# Tuning a nanobody against a MarR family regulator

The target was a MarR family winged helix-turn-helix transcriptional regulator from Akkermansia muciniphila: MSKESVNIHVNNYCQLRDKQYAVYTEYARKHGLTTKELFILDIIYFAQDGCTQAGICERLSATKQTVSAAIKKFWKLGYLSFEESKTDRRIRLIRFTAAGKEYVERIIPLPRRRKTTPWRN

The starting binder was a 122-residue nanobody: DVQLVESGGGSVQAGGSLRLSCAASGRTDDTVDMAWFRQAPGKEREFVVAINWRTGSTSYADSVKGRFTISVDNAKDTVYLQMNSLKPEDTAVYYCAAVTIAADNYDDAEYWGLGTQVTVSS

The two are predicted to dock like this:
Amino acid sequence: MSKESVNIHVNNYCQLRDKQYAVYTEYARKHGLTTKELFILDIIYFAQDGCTQAGICERLSATKQTVSAAIKKFWKLGYLSFEESKTDRRIRLIRFTAAGKEYVERIIPLPRRRKTTPWRN
Amino acid sequence: DVQLVESGGGSVQAGGSLRLSCAASGRTDDTVDMAWFRQAPGKEREFVVAINWRTGSTSYADSVKGRFTISVDNAKDTVYLQMNSLKPEDTAVYYCAAVTIAADNYDDAEYWGLGTQVTVSS
């Protein structure tokens, strides 16, 4: 692949990424969420074995403070619970409660809920 | 700030029982779990048990399961650890810990007590 061909692909990706981000930002705003909050909910929703705040931080390149604040918000709303990891009982995994799952499924569009690849950059 | 005070430690013969208490004052809404850890001299601190304040859901280390029981008294903001069938290997300083929403791991608890000594002799 030539340098010119790689540069064209990178530019097309950046334009598509920006358009997708703007759509997600407007969608999050309509639901009273920040874009980061929307992405955090999405990660938790598709994490079949649960997830950690450190894992969310890594995936979103978000600060621990930003992720922790969002988790605390949704936990206070009754949407999140913590469960021990089956492989290391010291690790606390984040999961949705029944109420949290109902809430997030009103927000995450049905086509995304049925796909196996939740987010693409 | 959360302040944690352990009590109930002491010396007991193998096969005996002890009950530890941890009084938690100033507990905030974002305290999710309470945990007990222990540390023997020259060894690393190890996880013993945790309990969720709201649900009573528990997590036990394999080495103590079936012998130790954790419970909470929400009215007194106090956590208890009933230790039965004690072994010399259980000899350690036992620490109470308060685990907030910010932690992924019980070892990352923000608040710790000063500990209470448990000694189990042969």

The site spanned a helical face of the target, including Gln53, Ile71, Lys72 and Trp75, and a strand-and-loop region including Phe82, Glu84, Arg89, Arg90 and Arg92. The nanobody's CDR3 reached across both, supported by CDR1, CDR2 and the framework. Numbering is sequential along each chain and follows no antibody scheme. Every effect reported here was computed from a predicted structure, and nothing was measured.

## CDR3 and the helical face

The first mutant was D30E+I101L. Binder Asp30 formed a salt bridge with target Lys72, while binder Ile101 nestled against target Ile71, Lys72, Trp75 and Phe82. Predicted affinity turned out about unchanged, so the start remained the working design. Glu30 kept the salt bridge and Leu101 lost only the Ile71 contact, suggesting that similar side chains could do similar jobs here.

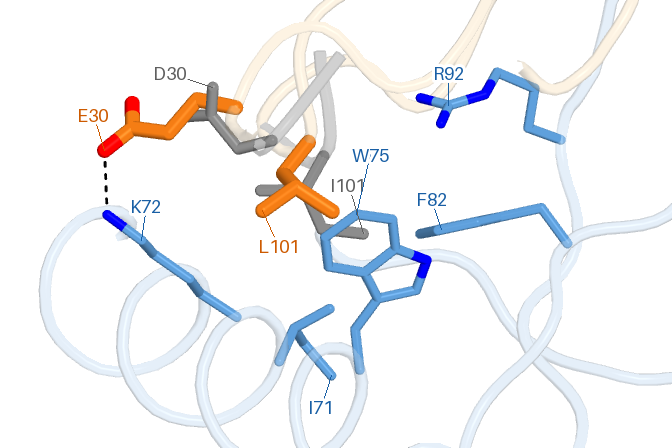
D30E+I101L near target Ile71, Lys72, Trp75 and Phe82, with old side chains gray, new ones orange and target residues blue. Only one of the repeated predictions is pictured each time, with dashes for its possible hydrogen bonds; some don't hold up in repeat predictions, and the text doesn't count them.

D29Y+R54F replaced two binder residues that grazed target Trp75, with Asp29 also brushing target Lys76. The computed outcome, compared with the working design, was a large loss. No reliable pose emerged, and such faint original contacts did not explain why.

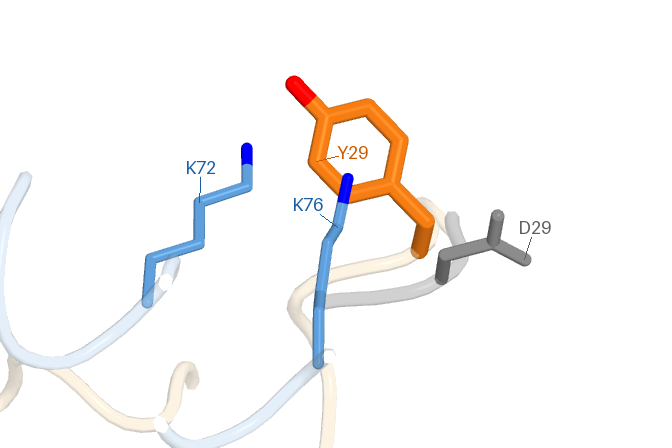
D29Y laid onto the earlier pose, with target Lys72 and Lys76.

T100E+D104A changed binder Thr100, whose backbone hydrogen-bonded to target Arg92, and binder Asp104, which lay against target Thr52 and Gln53 and hydrogen-bonded to the backbones of Gln53, Ala54 and Arg92. This form was predicted to grip the target far less tightly. It could not be placed with confidence. Losing the aspartate's hydrogen bonds was a plausible cause, though Glu100 may have contributed.

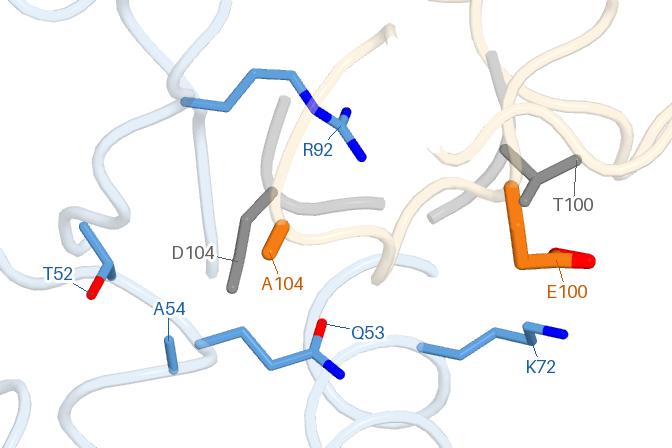
T100E+D104A with target Thr52, Gln53, Ala54 and Arg92.

D30E+A102F altered the binder's partner for target Lys72 along with Ala102, which scarcely reached target Gln53, Lys64 and Ser68. The pair rendered the binder more potent in the prediction and became the working design. Phe102 rested on target Ser68 and Lys72, Glu30 kept the salt bridge, and binder Asp29 settled against target Trp75. The ring probably covered surface that alanine left bare, although its effect was not isolated.

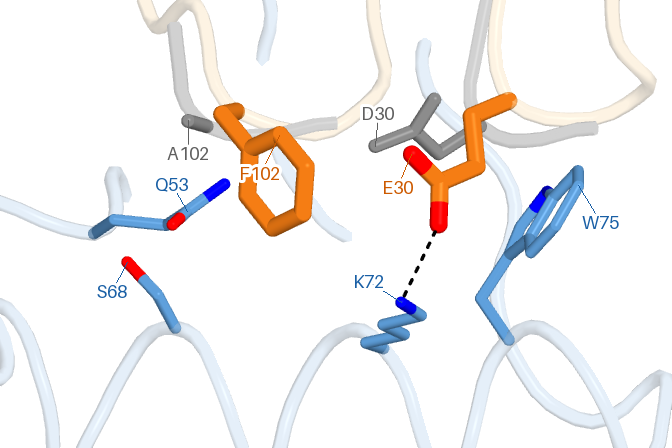
D30E+A102F with target Gln53, Ser68, Lys72 and Trp75.

## Around the target's arginines

D33N+V99I changed two binder neighbors of target Arg92: Asp33 formed a salt bridge with it and Val99 leaned on it. In terms of modelled binding, this was an improvement, and both mutations were carried forward. Asn33 hydrogen-bonded to Arg92 and Ile99 kept the packing. Binder Tyr106 traded its contact with target Arg89 for packing and a hydrogen bond with Glu84, while binder Asp29 lost its packing against Trp75. Apparently a neutral partner could serve Arg92.

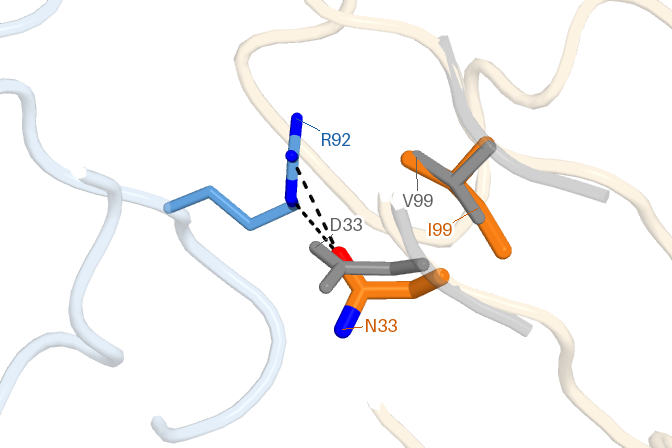
D33N+V99I beside target Arg92.

Y106F+D107R came next. Binder Tyr106 touched target Glu84, Arg90 and Arg92, and binder Asp107 formed a salt bridge with Arg90. Predicted affinity came out lower. Phe106 lost the Glu84 contacts, Arg107 put a positive charge beside Arg90, and binder Phe47, Tyr60 and Ile99 also lost contacts. Repulsion was a likely contributor, but could not be separated from the missing hydroxyl.

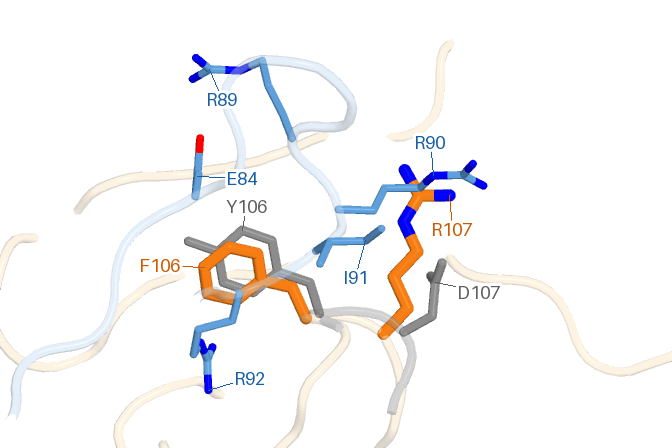
Y106F+D107R with target Glu84, Arg89, Arg90 and Arg92.

I99S+Y106R replaced two binder side chains lying against target Arg92, the tyrosine also meeting Glu84 and Arg90. Against the working design, the computed result was a heavy loss. There was no dependable pose, perhaps because the pair removed nonpolar surface and brought positive charge toward the target's arginines.

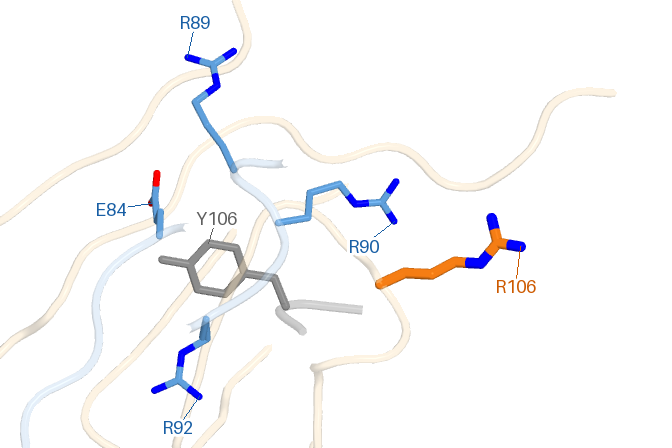
Y106R laid onto the earlier pose, with target Glu84, Arg89, Arg90 and Arg92.

## The aromatic patch and the neighboring strand

In D29Y+V32Y, the binder gave up Asp29, whose backbone by now hydrogen-bonded to target Trp75, and Val32, which sat against Trp75 and Phe82. This form was expected to hold the target less tightly. Neither tyrosine found a steady contact. Binder Thr31 and Phe102 picked up Trp75, but the salt bridge to target Lys72 disappeared, as did the contacts of binder Asn33 and Ile99 with Arg92. The bulky rings may have displaced CDR1.

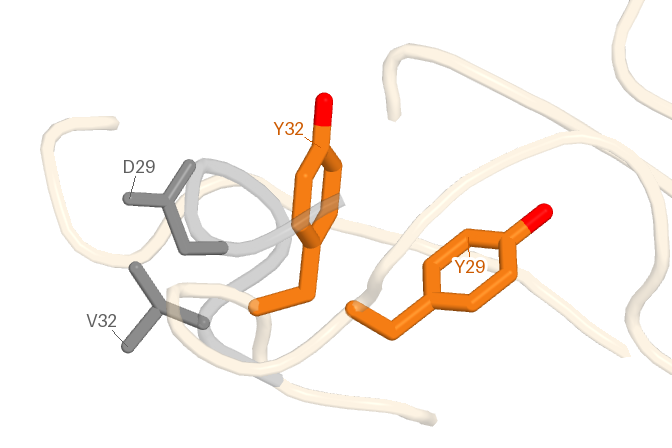
D29Y+V32Y, with the old binder laid onto the new pose.

S59Y+I99E replaced binder Ser59, hydrogen-bonded to target Glu84, and Ile99, which touched target Arg92. It left the binder far less potent in the prediction. No convincing pose was found. Tyrosine may have been too large, or glutamate poorly suited to a packing position, even near an arginine.

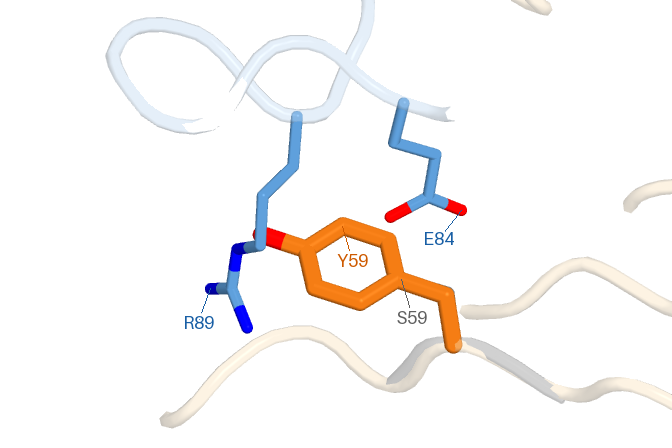
S59Y laid onto the earlier pose, with target Glu84 and Arg89.

D29S+I101Y changed binder Asp29, with its backbone bond to target Trp75, and Ile101, which fitted against target Lys72, Trp75 and Phe82 and bonded through its backbone to Gln53. For predicted binding, this was a large step backward. The pose was uncertain, but tyrosine plausibly overfilled a space that had accepted isoleucine and leucine. Ser29 could have shared the blame.

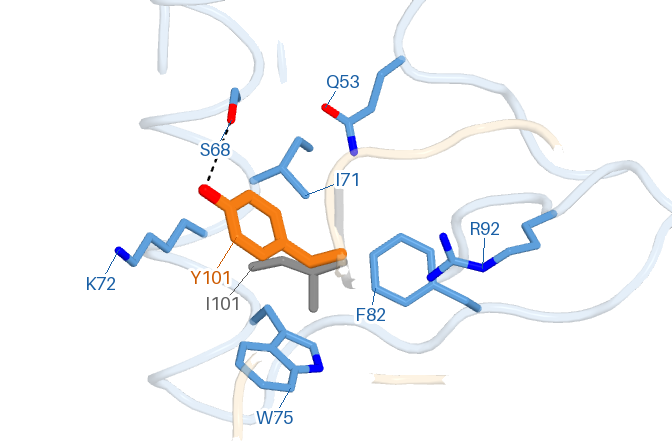
I101Y with target Gln53, Ile71, Lys72, Trp75 and Phe82.

E30R+Y106L replaced binder Glu30, salt-bridged to target Lys72, and Tyr106, which engaged target Glu84, Arg90 and Arg92. Computed affinity turned out higher, making this the working design. Leu106 kept the packing on both arginines and the backbone bond to Arg90, while Arg30 lay against Lys72 despite their like charges.

Elsewhere, binder Asn52 and Ser57 gained hydrogen bonds to the target's Phe82 backbone and Glu84, respectively, and binder Ile101 regained Ile71. Binder Ser59, Tyr60 and Ile99 lost contacts. This rearrangement may have outweighed the lost salt bridge, but neither mutation could be credited alone.

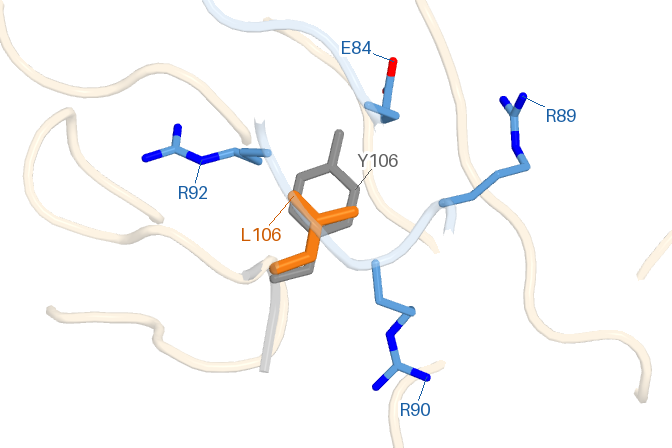
Y106L with target Glu84, Arg89, Arg90 and Arg92.

## Backbone contacts from CDR2 and CDR3

T58Y+A103D altered binder Thr58 and Ala103, whose backbones hydrogen-bonded to target Arg89 and Arg92, respectively. Relative to the working design, the modelled outcome was a large loss. With no trustworthy pose, I could only infer that added bulk or charge disturbed these close backbone approaches.

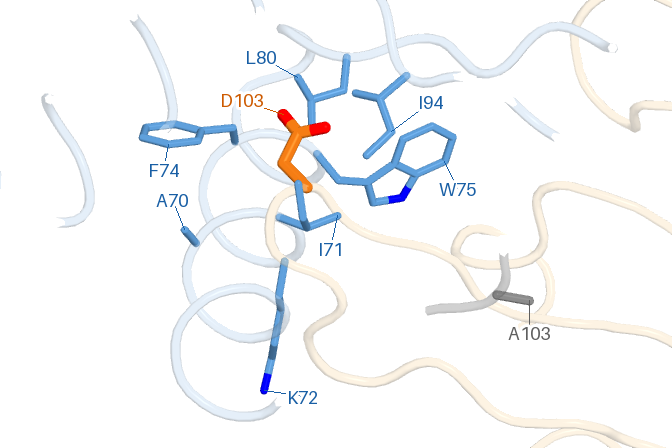
A103D laid onto the earlier pose, with target Ile71, Lys72, Trp75 and Leu80.

D104G+L106F changed binder Asp104, still bonded to the backbones of target Gln53, Ala54 and Arg92, and Leu106, which rested on target Arg90 and Arg92. This form was predicted to grip much more weakly. It had no well-defined placement. Since an earlier Phe106 mutant had kept a pose, suspicion fell more on glycine, which removes the carboxylate and loosens the backbone.

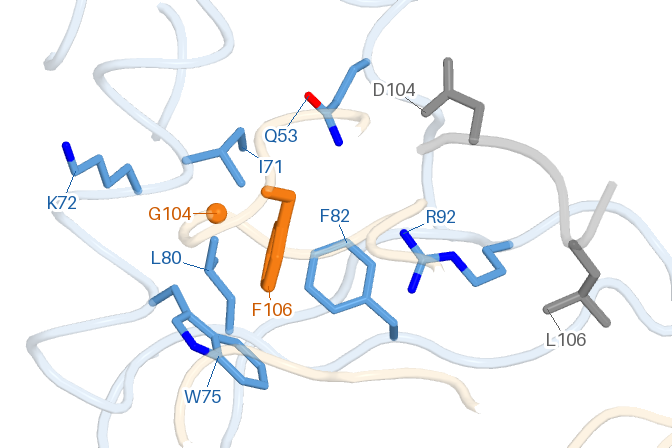
D104G+L106F laid onto the earlier pose, with target Gln53, Trp75, Phe82 and Arg92.

T100A+A103I replaced two binder residues whose backbones hydrogen-bonded to target Arg92. The pair made the binder far less potent by computation. No reliable complex emerged. Side chains influence loop shape even when the backbone makes the contact, so trimming one and enlarging the other may have distorted CDR3.

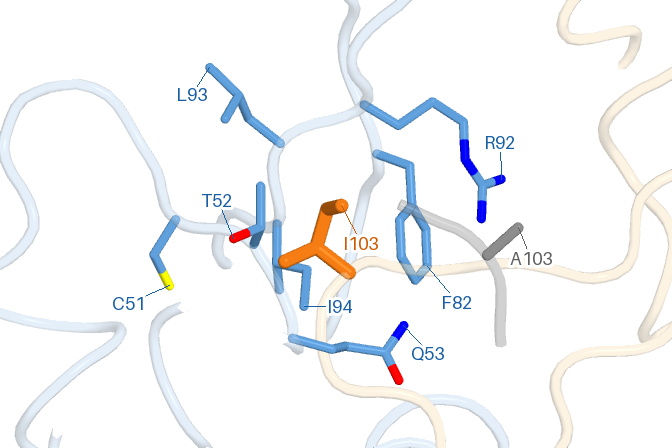
A103I laid onto the earlier pose, with target Thr52, Gln53, Phe82 and Arg92.

R54W+T58N changed binder Arg54, now lying against target Trp75, and Thr58, the backbone partner of target Arg89. In predicted binding, it was a long step back from the working design. The pose was unresolved, and the old contacts offered no clear explanation.

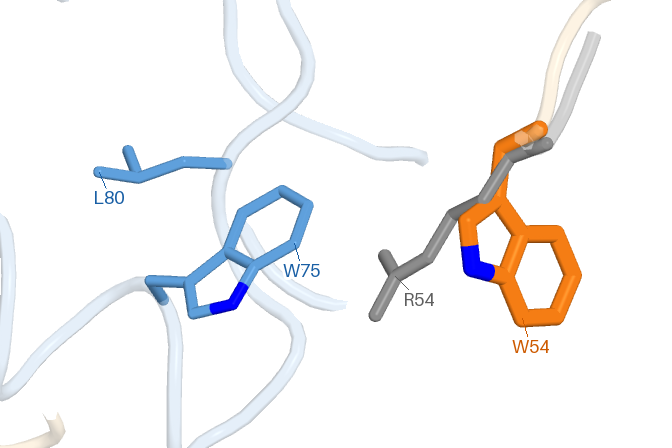
R54W laid onto the earlier pose, with target Trp75 and Leu80.

D104N+L106M made conservative swaps at binder Asp104, beside target Thr52, Gln53 and Ala54, and Leu106, against target Arg90 and Arg92. Predicted affinity proved far lower. The binder found no settled position. Asparagine resembles aspartate in shape but lacks its charge, hinting that the target's backbone favored a carboxylate, though methionine was not tested alone.

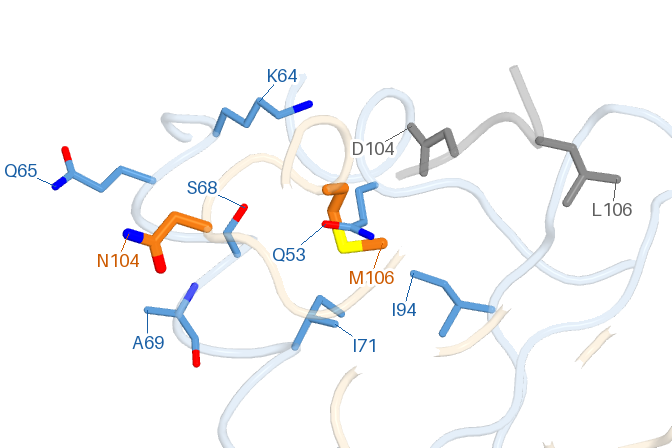
D104N+L106M laid onto the earlier pose, with target Gln53, Lys64, Ser68 and Ile71.

N105Y+L106Y replaced binder Asn105, which only skimmed target Arg90 and Ile91, and restored tyrosine where Leu106 met Arg90 and Arg92. The computed outcome against the working design was a large loss. Tyr105 touched target Ile91, Tyr106 added Arg89, and binder Ser59, Tyr60 and Asp62 recovered their starting polar contacts. Binder Asn52 and Ser57 lost their hydrogen bonds, which may have mattered, but the contacts did not explain so steep a drop.

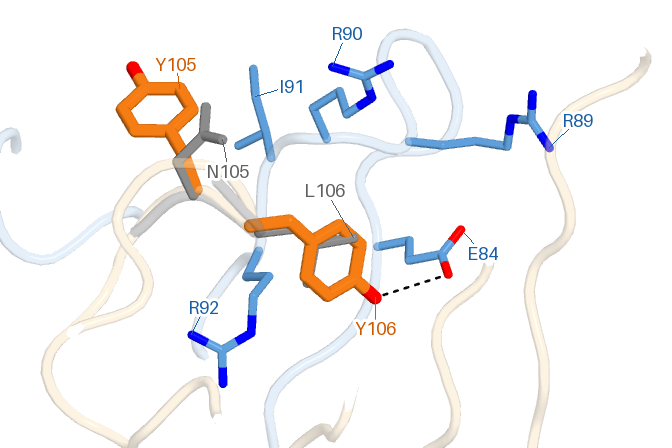
N105Y+L106Y with target Glu84, Arg89, Arg90, Ile91 and Arg92.

T58F+D104L put hydrophobic residues in place of binder Thr58, backbone-bonded to target Arg89, and Asp104, bonded to the target backbone at Gln53, Ala54 and Arg92. This form was predicted to hold on far less tightly. No credible pose resulted. Leucine cannot accept side-chain hydrogen bonds, a likely cost, though Phe58 may also have interfered.

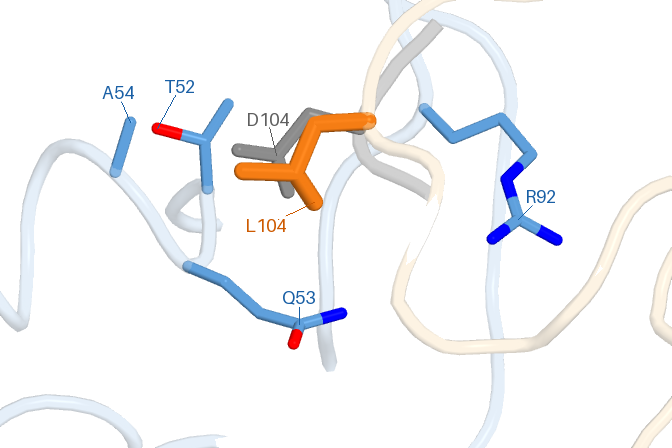
D104L laid onto the earlier pose, with target Thr52, Gln53, Ala54 and Arg92.

## The whole interface

The best design carried D30R+D33N+V99I+A102F+Y106L. It was predicted to bind far better than the start, with moderate confidence in the modelled interface.

Its sequence was: DVQLVESGGGSVQAGGSLRLSCAASGRTDRTVNMAWFRQAPGKEREFVVAINWRTGSTSYADSVKGRFTISVDNAKDTVYLQMNSLKPEDTAVYYCAAITIFADNLDDAEYWGLGTQVTVSS

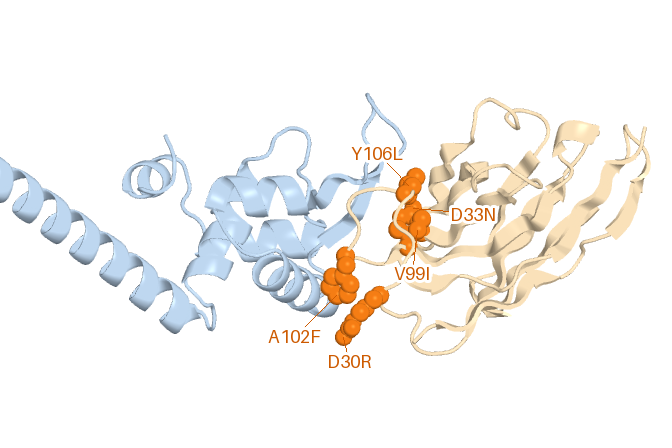
The final complex, with the target pale blue, the binder pale orange and side chains that differ from the start as orange spheres.

Because mutations came in pairs, the preferences at single positions remained inferences. On the helical face, the predictions favored aliphatic residues at binder positions 32 and 101 against target Trp75 and Phe82, and phenylalanine at 102 over target Ser68 and Lys72. They also favored keeping binder Asp104 against the backbone of target Gln53 and Ala54, since every mutant lacking it fared far worse.

Around target Arg90 and Arg92, they favored a binder with neutral, polar Asn33, aliphatic Ile99 and Leu106, and acidic Asp107. Binder Thr58, Thr100 and Ala103 were best left as they were, making backbone hydrogen bonds, while polar Asn52 and Ser57 met the target strand at Phe82 and Glu84.

The predictions disfavored mutants with tyrosine at binder positions 29, 32, 101 or 105, new aromatics in CDR2, larger residues at 103, or arginine at 106 or 107. Charge matching alone was a poor guide to this basic site: mutants adding acids at 99, 100 or 103 fared badly, while the best design had given up the salt bridges at 30 and 33. Close packing and preserved backbone hydrogen bonds in CDR3 were what the favored designs shared.